Substitutions in a nanobody against a Bacteroidota N-acetyltransferase

The target is an N-acetyltransferase from Bacteroidota: MAKTSTPAPAELTELPLMDEKTTRQFVLKVGDQRARIEYDHQGDRIFLTRTDVPKQLADCDAHRVLTEKTLSHVEAQKLKLIPLCPKVKDFLRQNPAWQRLLLKGVQLR

The starting nanobody, numbered sequentially like the target rather than by an antibody scheme: QVQLQESGGGLVQAGGSLRLSCAASRSISSFFETNWYRQPPGMQRELVATITFIGETDYADSVKGRFTISRDRARNTVYLQMNSLKPEDTGVYYCNANELVKDDDEVYDYWGQGTQVTVSS

Predicted structure:
Amino acid sequence: MAKTSTPAPAELTELPLMDEKTTRQFVLKVGDQRARIEYDHQGDRIFLTRTDVPKQLADCDAHRVLTEKTLSHVEAQKLKLIPLCPKVKDFLRQNPAWQRLLLKGVQLR
Amino acid sequence: QVQLQESGGGLVQAGGSLRLSCAASRSISSFFETNWYRQPPGMQRELVATITFIGETDYADSVKGRFTISRDRARNTVYLQMNSLKPEDTGVYYCNANELVKDDDEVYDYWGQGTQVTVSS
Repeated sequence: MAKTSTPAPAELTELPLMDEKTTRQFVLKVGDQRARIEYDHQGDRIFLTRTDVPKQLADCDAHRVLTEKTLSHVEAQKLKLIPLCPKVKDFLRQNPAWQRLLLKGVQLR
Repeated sequence: QVQLQESGGGLVQAGGSLRLSCAASRSISSFFETNWYRQPPGMQRELVATITFIGETDYADSVKGRFTISRDRARNTVYLQMNSLKPEDTGVYYCNANELVKDDDEVYDYWGQGTQVTVSS
């Protein structure tokens, strides 16, 4: 698998979301690269605090897939979402159906 | 309830600097996000800078490199250092804070009254 080629969206969606609890981050491992969202749990609320997608993955769907898998996980865990990182906020603005997860009163300004 | 009070606005020539302060009426430790907004004359309010409870900051593209948001938890105050000011930075600057109260299931949103910044050419 060539590291510089753009992976097909189906290839990315088959990758598991890894929950690295010691470092409090969700990780999508794409080849030798790691796309990640850092989080903080407070009861049934989850803050998504920082997103890091390596530049080597900037031209593929890694950010979208990471974010969708993260939001699916949040929903499955019955958590209420507070997004702090700009990339997740932008994703929620562009994909408004996911805003159902937001804790009451959260604004995407 | 939290009261937010902005100060530090005024008239300044282009290229000058101002530091805005936002003093909270109690501890800011429960604020997960504090923001500076501005409203230019005849325009809608726009986000300028954000600081989160973990210390991450973000800025509007128009102010990156010129403005710095910071906070002093001991004084319950958030600052906006504005350097290299331009006439287009003119507007009313508002402090905004978002709070998650323990055992509540919603976010509270607080606004200050605003402070005028006028940058003359």

Every structure and every change in binding described here comes from prediction, not from measurement.

What happens if the starting nanobody takes three substitutions together, F to V at position 32, D to N at position 58 and D to M at position 109? Computed binding goes down sharply. In the parent, the best design so far, F32 in CDR1 rests against the target's F47, I82 and L84. D58 in CDR2 lies against the target's P86, and D109 in CDR3 forms a salt bridge with the target's R109. The mutant gives up an aromatic ring and two negative charges, and it cannot be placed reliably on the target. Any of these losses could be responsible, so we keep the parent.

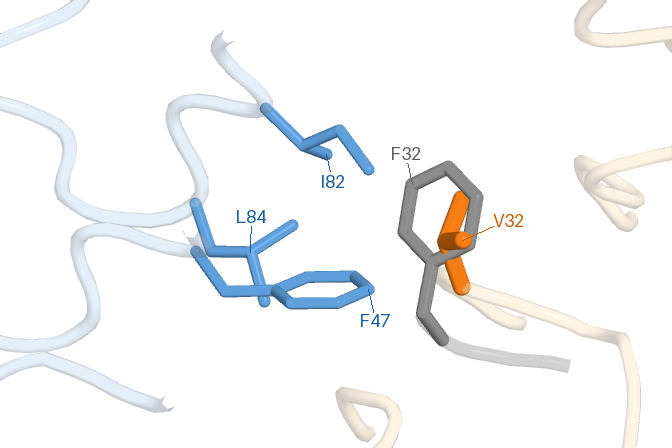
F to V at binder position 32 beside the target's F47, I82 and L84, with the old side chain in gray, the new one in orange and target residues in blue. Each close-up shows one of several predicted models, with close polar atoms joined by dashes; the discussion ignores those that don't recur across predictions.

How about a single substitution in CDR2, F to S at position 53? The result is a large drop in computed binding. The parent's F53 spreads across the target's D40, F47, T49 and L84, whereas serine only grazes L84. A new contact between the binder's L47 and the target's R109 does not make up the difference. A small polar side chain probably leaves this largely hydrophobic surface uncovered, and F53 stays.

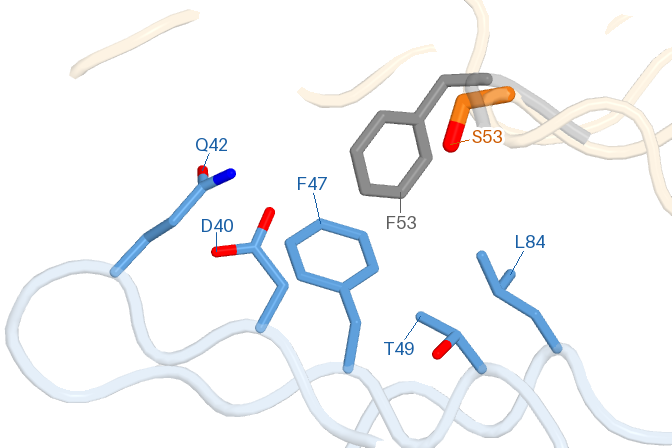
F to S at binder position 53, with the target's D40, Q42, F47, T49 and L84.

What would you expect from V to P at position 107, in CDR3? Computed binding falls a long way. Both side chains lie against the target's G105 and V106, but only the valine makes a backbone-to-backbone hydrogen bond with the target's K104. Proline has no amide hydrogen to donate and restricts the backbone's shape, either of which could break that pairing. The framework residue Y37 also loses touch with the target's R109. The valine remains.

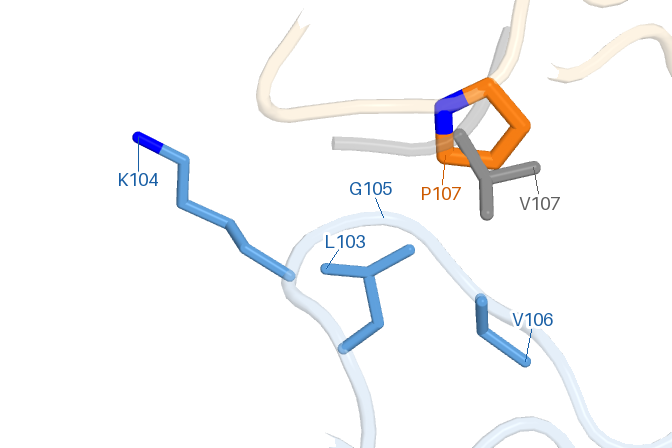
V to P at binder position 107, alongside the target's L103, K104, G105 and V106.

Suppose we combine I to V at position 54, N to R at position 96 and V to I at position 107? Computed binding goes far down. In CDR2, V54 still meets the target's T49, as the isoleucine does. In CDR3, N96 only brushes the target's R109, and the arginine replacing it finds no stable partner. I107 sits against the target's L103 and V106, without the backbone bond to K104, and the binder's D105 comes close to the target's like-charged D44. A displaced CDR3 is a plausible cause, though we cannot blame one substitution. None is kept.

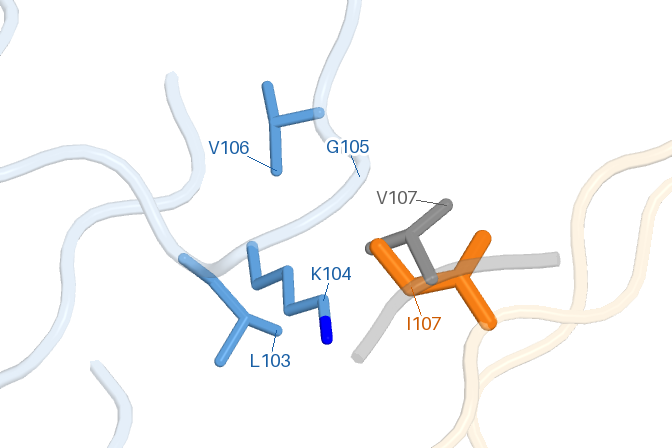
V to I at binder position 107, shown with the target's L103, K104, G105 and V106.

What does E to L at position 33, in CDR1, do? It sends computed binding steeply down. The parent's E33 lies against the target's L84 and forms a salt bridge with K89, on a target helix. Leucine could supply a nonpolar contact but has nothing to offer the lysine, and the mutant has no dependable docked position. The charge seems to matter here, and the glutamate stays.

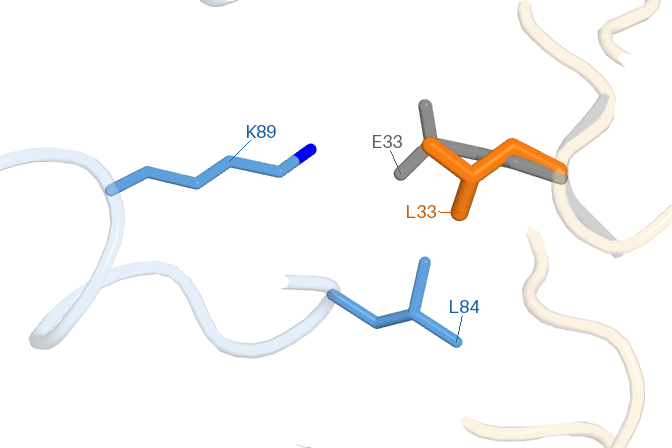
E to L at binder position 33, with the mutant laid onto the parent's pose near the target's L84 and K89.

And F to D at position 53? Here computed binding is much lower, and the modelled complex becomes uncertain. Aspartate removes the ring that covers the target's F47 and L84, and it would bring a negative charge near the target's D40. Repulsion may add to the damage, but serine does badly without any charge, so the missing ring is the simpler explanation. The parent stands.

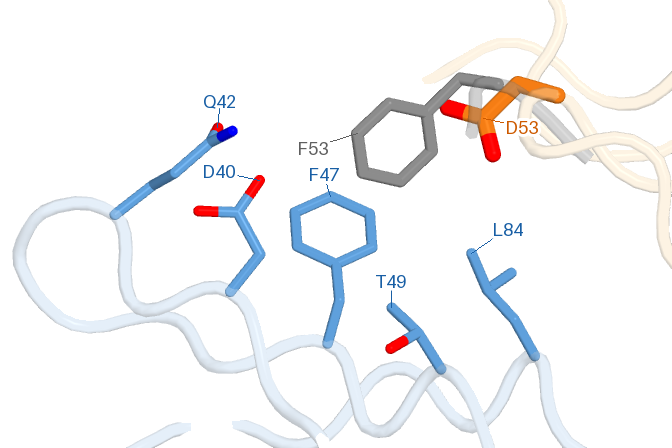
F to D at binder position 53, among the target's D40, Q42, F47, T49 and L84.

What comes of F to Y at position 32, T to G at position 52 and E to P at position 106, one in each CDR? Computed binding goes down heavily. In the parent, F32 and T52 both touch the target's L84, and E106 forms a salt bridge with the target's K104. The mutant brings a hydroxyl to a hydrophobic patch, strips away one side chain and trades a charge for a rigid proline. No trustworthy pose emerges to separate these effects, and all three are dropped.

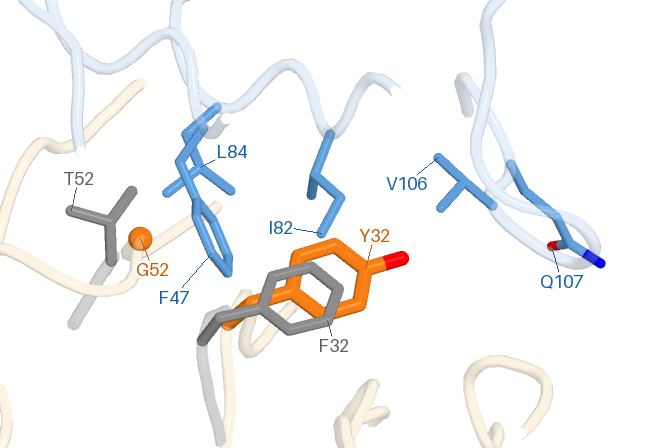
F to Y at binder position 32 and T to G at position 52, with the target's F47, I82, L84, V106 and Q107.

How does T to I at position 52 fare on its own? Computed binding goes up. The threonine touches only the target's L84, while isoleucine reaches T49 as well. Both side chains branch at the beta carbon, but isoleucine is larger and wholly nonpolar, so it probably fills the space beside F53 better. The binder's E56 stops lying against the target's R50, although their salt bridge survives. This mutant becomes the parent.

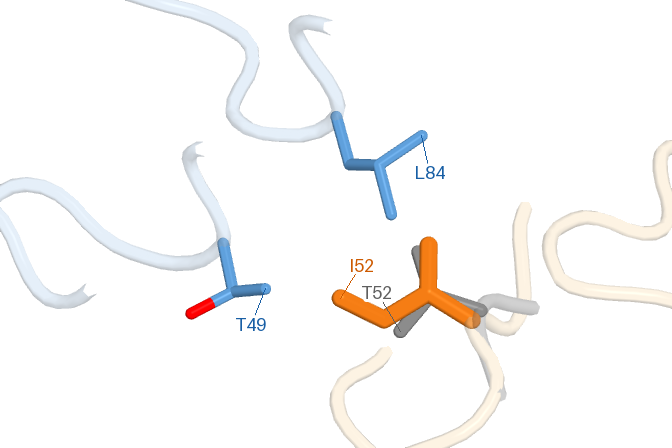
T to I at binder position 52, next to the target's T49 and L84.

From there, what of I to V at position 52, I to F at position 54 and D to F at position 105? A steep fall in computed binding follows. Valine shortens the side chain that spans the target's T49 and L84, and phenylalanine adds bulk where I54 meets T49. In CDR3, the other phenylalanine removes a salt bridge that D105 makes with the target's K80 in this parent. With no convincing pose for the mutant, the cause remains open, and we keep the parent.

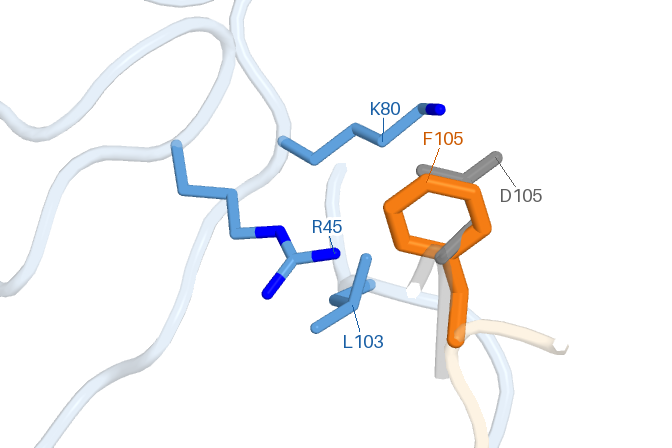
D to F at binder position 105, with the target's R45, K80 and L103.

What if the substitutions are E to L at position 56, D to Y at position 105 and V to T at position 107? Computed binding hardly moves. L56 rests against the target's R50 in place of a salt bridge, and Y105 gives up the bridge to the target's K80 for glancing contact with R45, L103 and K104. T107 keeps the backbone pairing with the target's K104, touches L103 and adds hydrogen bonds to the backbone of K104, G105 and V106. Elsewhere, the binder's D109 gains contact with the target's Q107, while F53 loses T49. Gains and losses may cancel, or each may be small. The parent is unchanged.

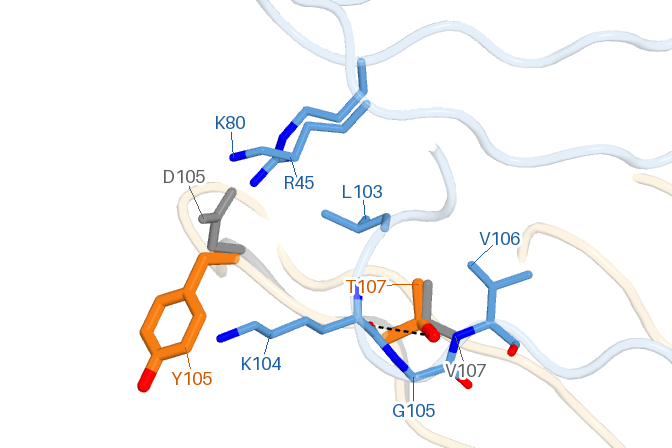
V to T at binder position 107 and D to Y at position 105, with the target's R45, K80, L103, K104, G105 and V106.

Where does E to Y at position 56 take us? Up goes computed binding. The glutamate's salt bridge with the target's R50 gives way to a ring that lies against E38, T49 and R50, with a hydrogen bond to E38. The binder's L100 also picks up the target's L103. Broad coverage with a polar tip appears to suit this mixed surface better than one ion pair, which may be worth little when exposed to water. Y56 joins I52 in the new parent.

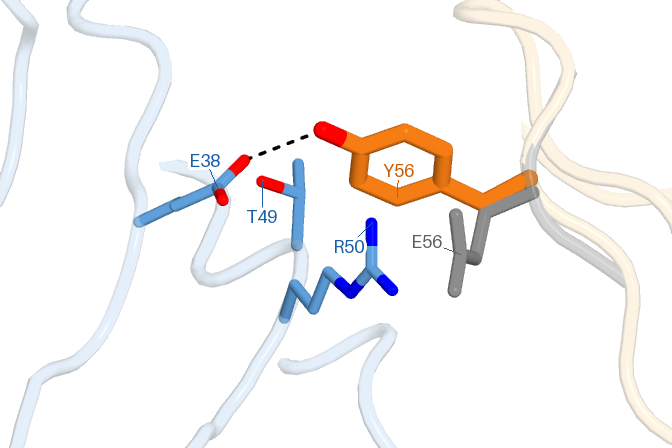
E to Y at binder position 56, beside the target's E38, T49 and R50.

What is the effect of D to G at position 104, in CDR3? Computed binding stays about level. The hydrogen bond from this position to the target's R45 uses the binder's backbone, so glycine makes it just as aspartate does. The side chain seems to contribute little, but without a clear gain the substitution is not carried forward.

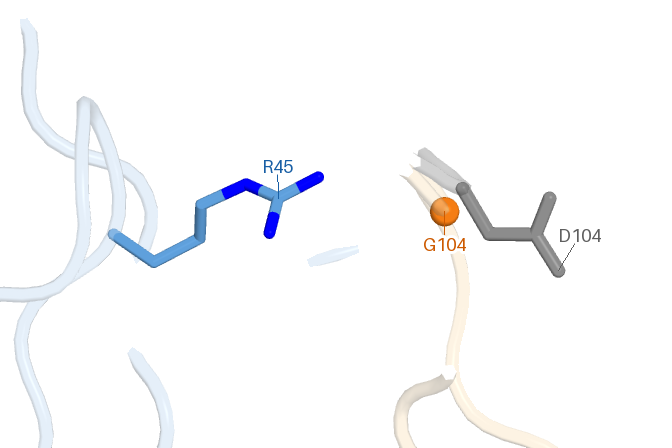
D to G at binder position 104, near the target's R45.

How do N to P at position 98, D to W at position 105 and E to Q at position 106 work together? They bring computed binding down by a wide margin. In the parent, N98 just skims the target's R109 and D105 only skims R45, L103 and K104, but E106 holds a salt bridge with the target's K104. Neutral glutamine cannot replace that bridge, and proline or tryptophan could reshape CDR3. The mutant's placement is too uncertain to choose among these ideas, and it is set aside.

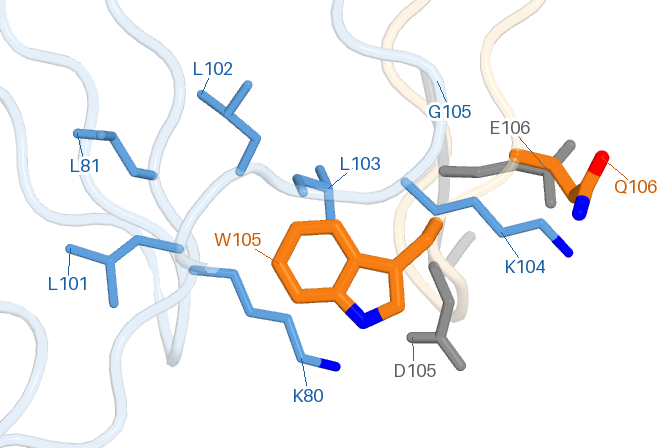
D to W at binder position 105 and E to Q at position 106, with the mutant laid onto the parent's pose by the target's K80, L81, L101, L102, L103, K104 and G105.

What about F to G at position 53? Computed binding goes well down. Where phenylalanine covers the target's D40, F47, T49 and L84, glycine makes no lasting contact. Serine, aspartate and glycine differ in charge and flexibility, yet all lack a large nonpolar surface, which is probably what this spot needs. F53 is retained.

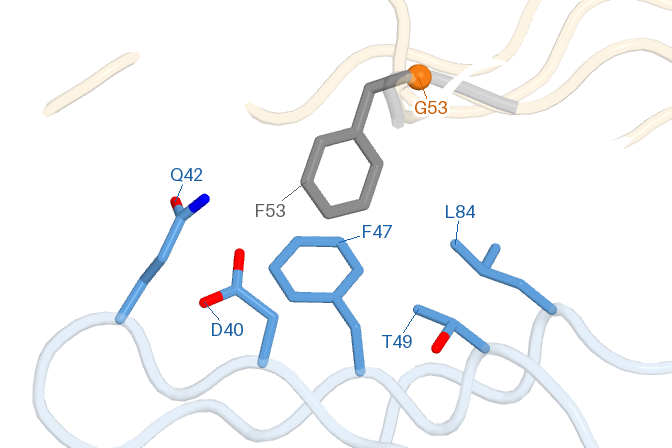
F to G at binder position 53, with the target's D40, Q42, F47, T49 and L84.

And if D to G at position 104 comes with D to E at positions 105 and 109? Computed binding rises. G104 keeps the backbone bond to the target's R45, and E105 lightly touches the target's L103 and K104. E109, like the aspartate, lies against the target's Q107 and bridges to R109, while the binder's L100 loses its contact with L103. These contacts do not explain the gain. Since the glycine alone changes little, the longer reach of one or both glutamates may help, but neither is tested alone. All three pass into the new parent.

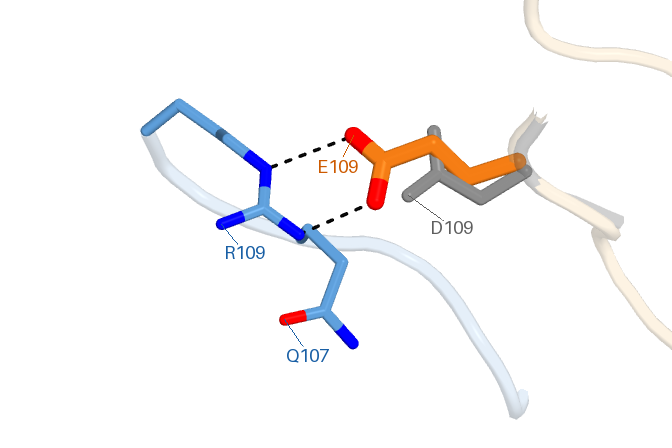
D to E at binder position 109, beside the target's Q107 and R109.

What follows from F to S at position 32? There is a large decline in computed binding. Serine is too small and polar to stand in for a ring set against the target's F47, I82 and L84, and the mutant has no credible pose. As a lone substitution, it shows what the earlier combinations could not: position 32 matters in its own right. The parent stays.

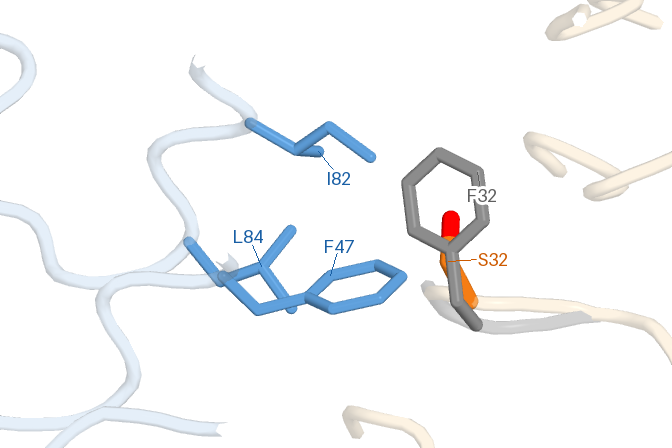
F to S at binder position 32, with the mutant laid onto the parent's pose against the target's F47, I82 and L84.

The best design overall therefore carries T to I at position 52, E to Y at 56, D to G at 104, and D to E at 105 and 109. Its computed binding is far above that of the start, and its interface is predicted with confidence.

Its sequence is: QVQLQESGGGLVQAGGSLRLSCAASRSISSFFETNWYRQPPGMQRELVATIIFIGYTDYADSVKGRFTISRDRARNTVYLQMNSLKPEDTGVYYCNANELVKDGEEVYEYWGQGTQVTVSS

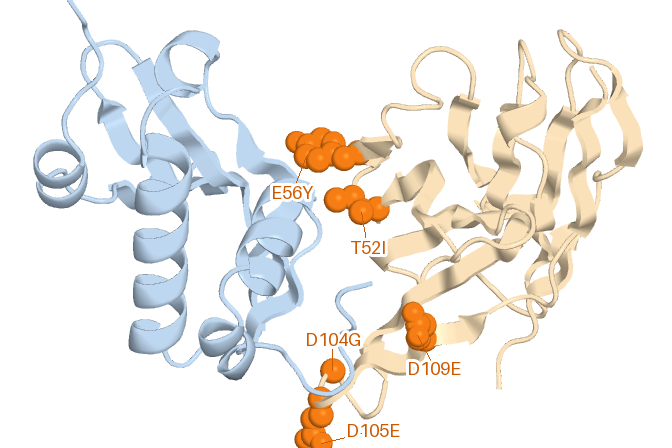
The whole final complex, with the target in pale blue, the binder in pale orange and the side chains that differ from the start as orange spheres.

So what does this target want from a binder? The predictions favor large nonpolar side chains over its F47, T49, I82 and L84, supplied by the binder's F32, F53 and I52. Beside them, they favor tyrosine at binder position 56, reaching the target's E38 and R50, and glutamate at 33, paired with the target's K89.

In CDR3, the favored design keeps acids at positions 106 and 109, facing the target's K104 and R109, although neither charge is tested in isolation. Binder position 107 appears to need a residue that preserves the backbone pairing with the target's K104, as valine and threonine do, while position 104 can do without a side chain. The predictions argue against small or polar replacements for F32 and F53, against swapping the charge of E33 for a nonpolar group, and against proline at 107.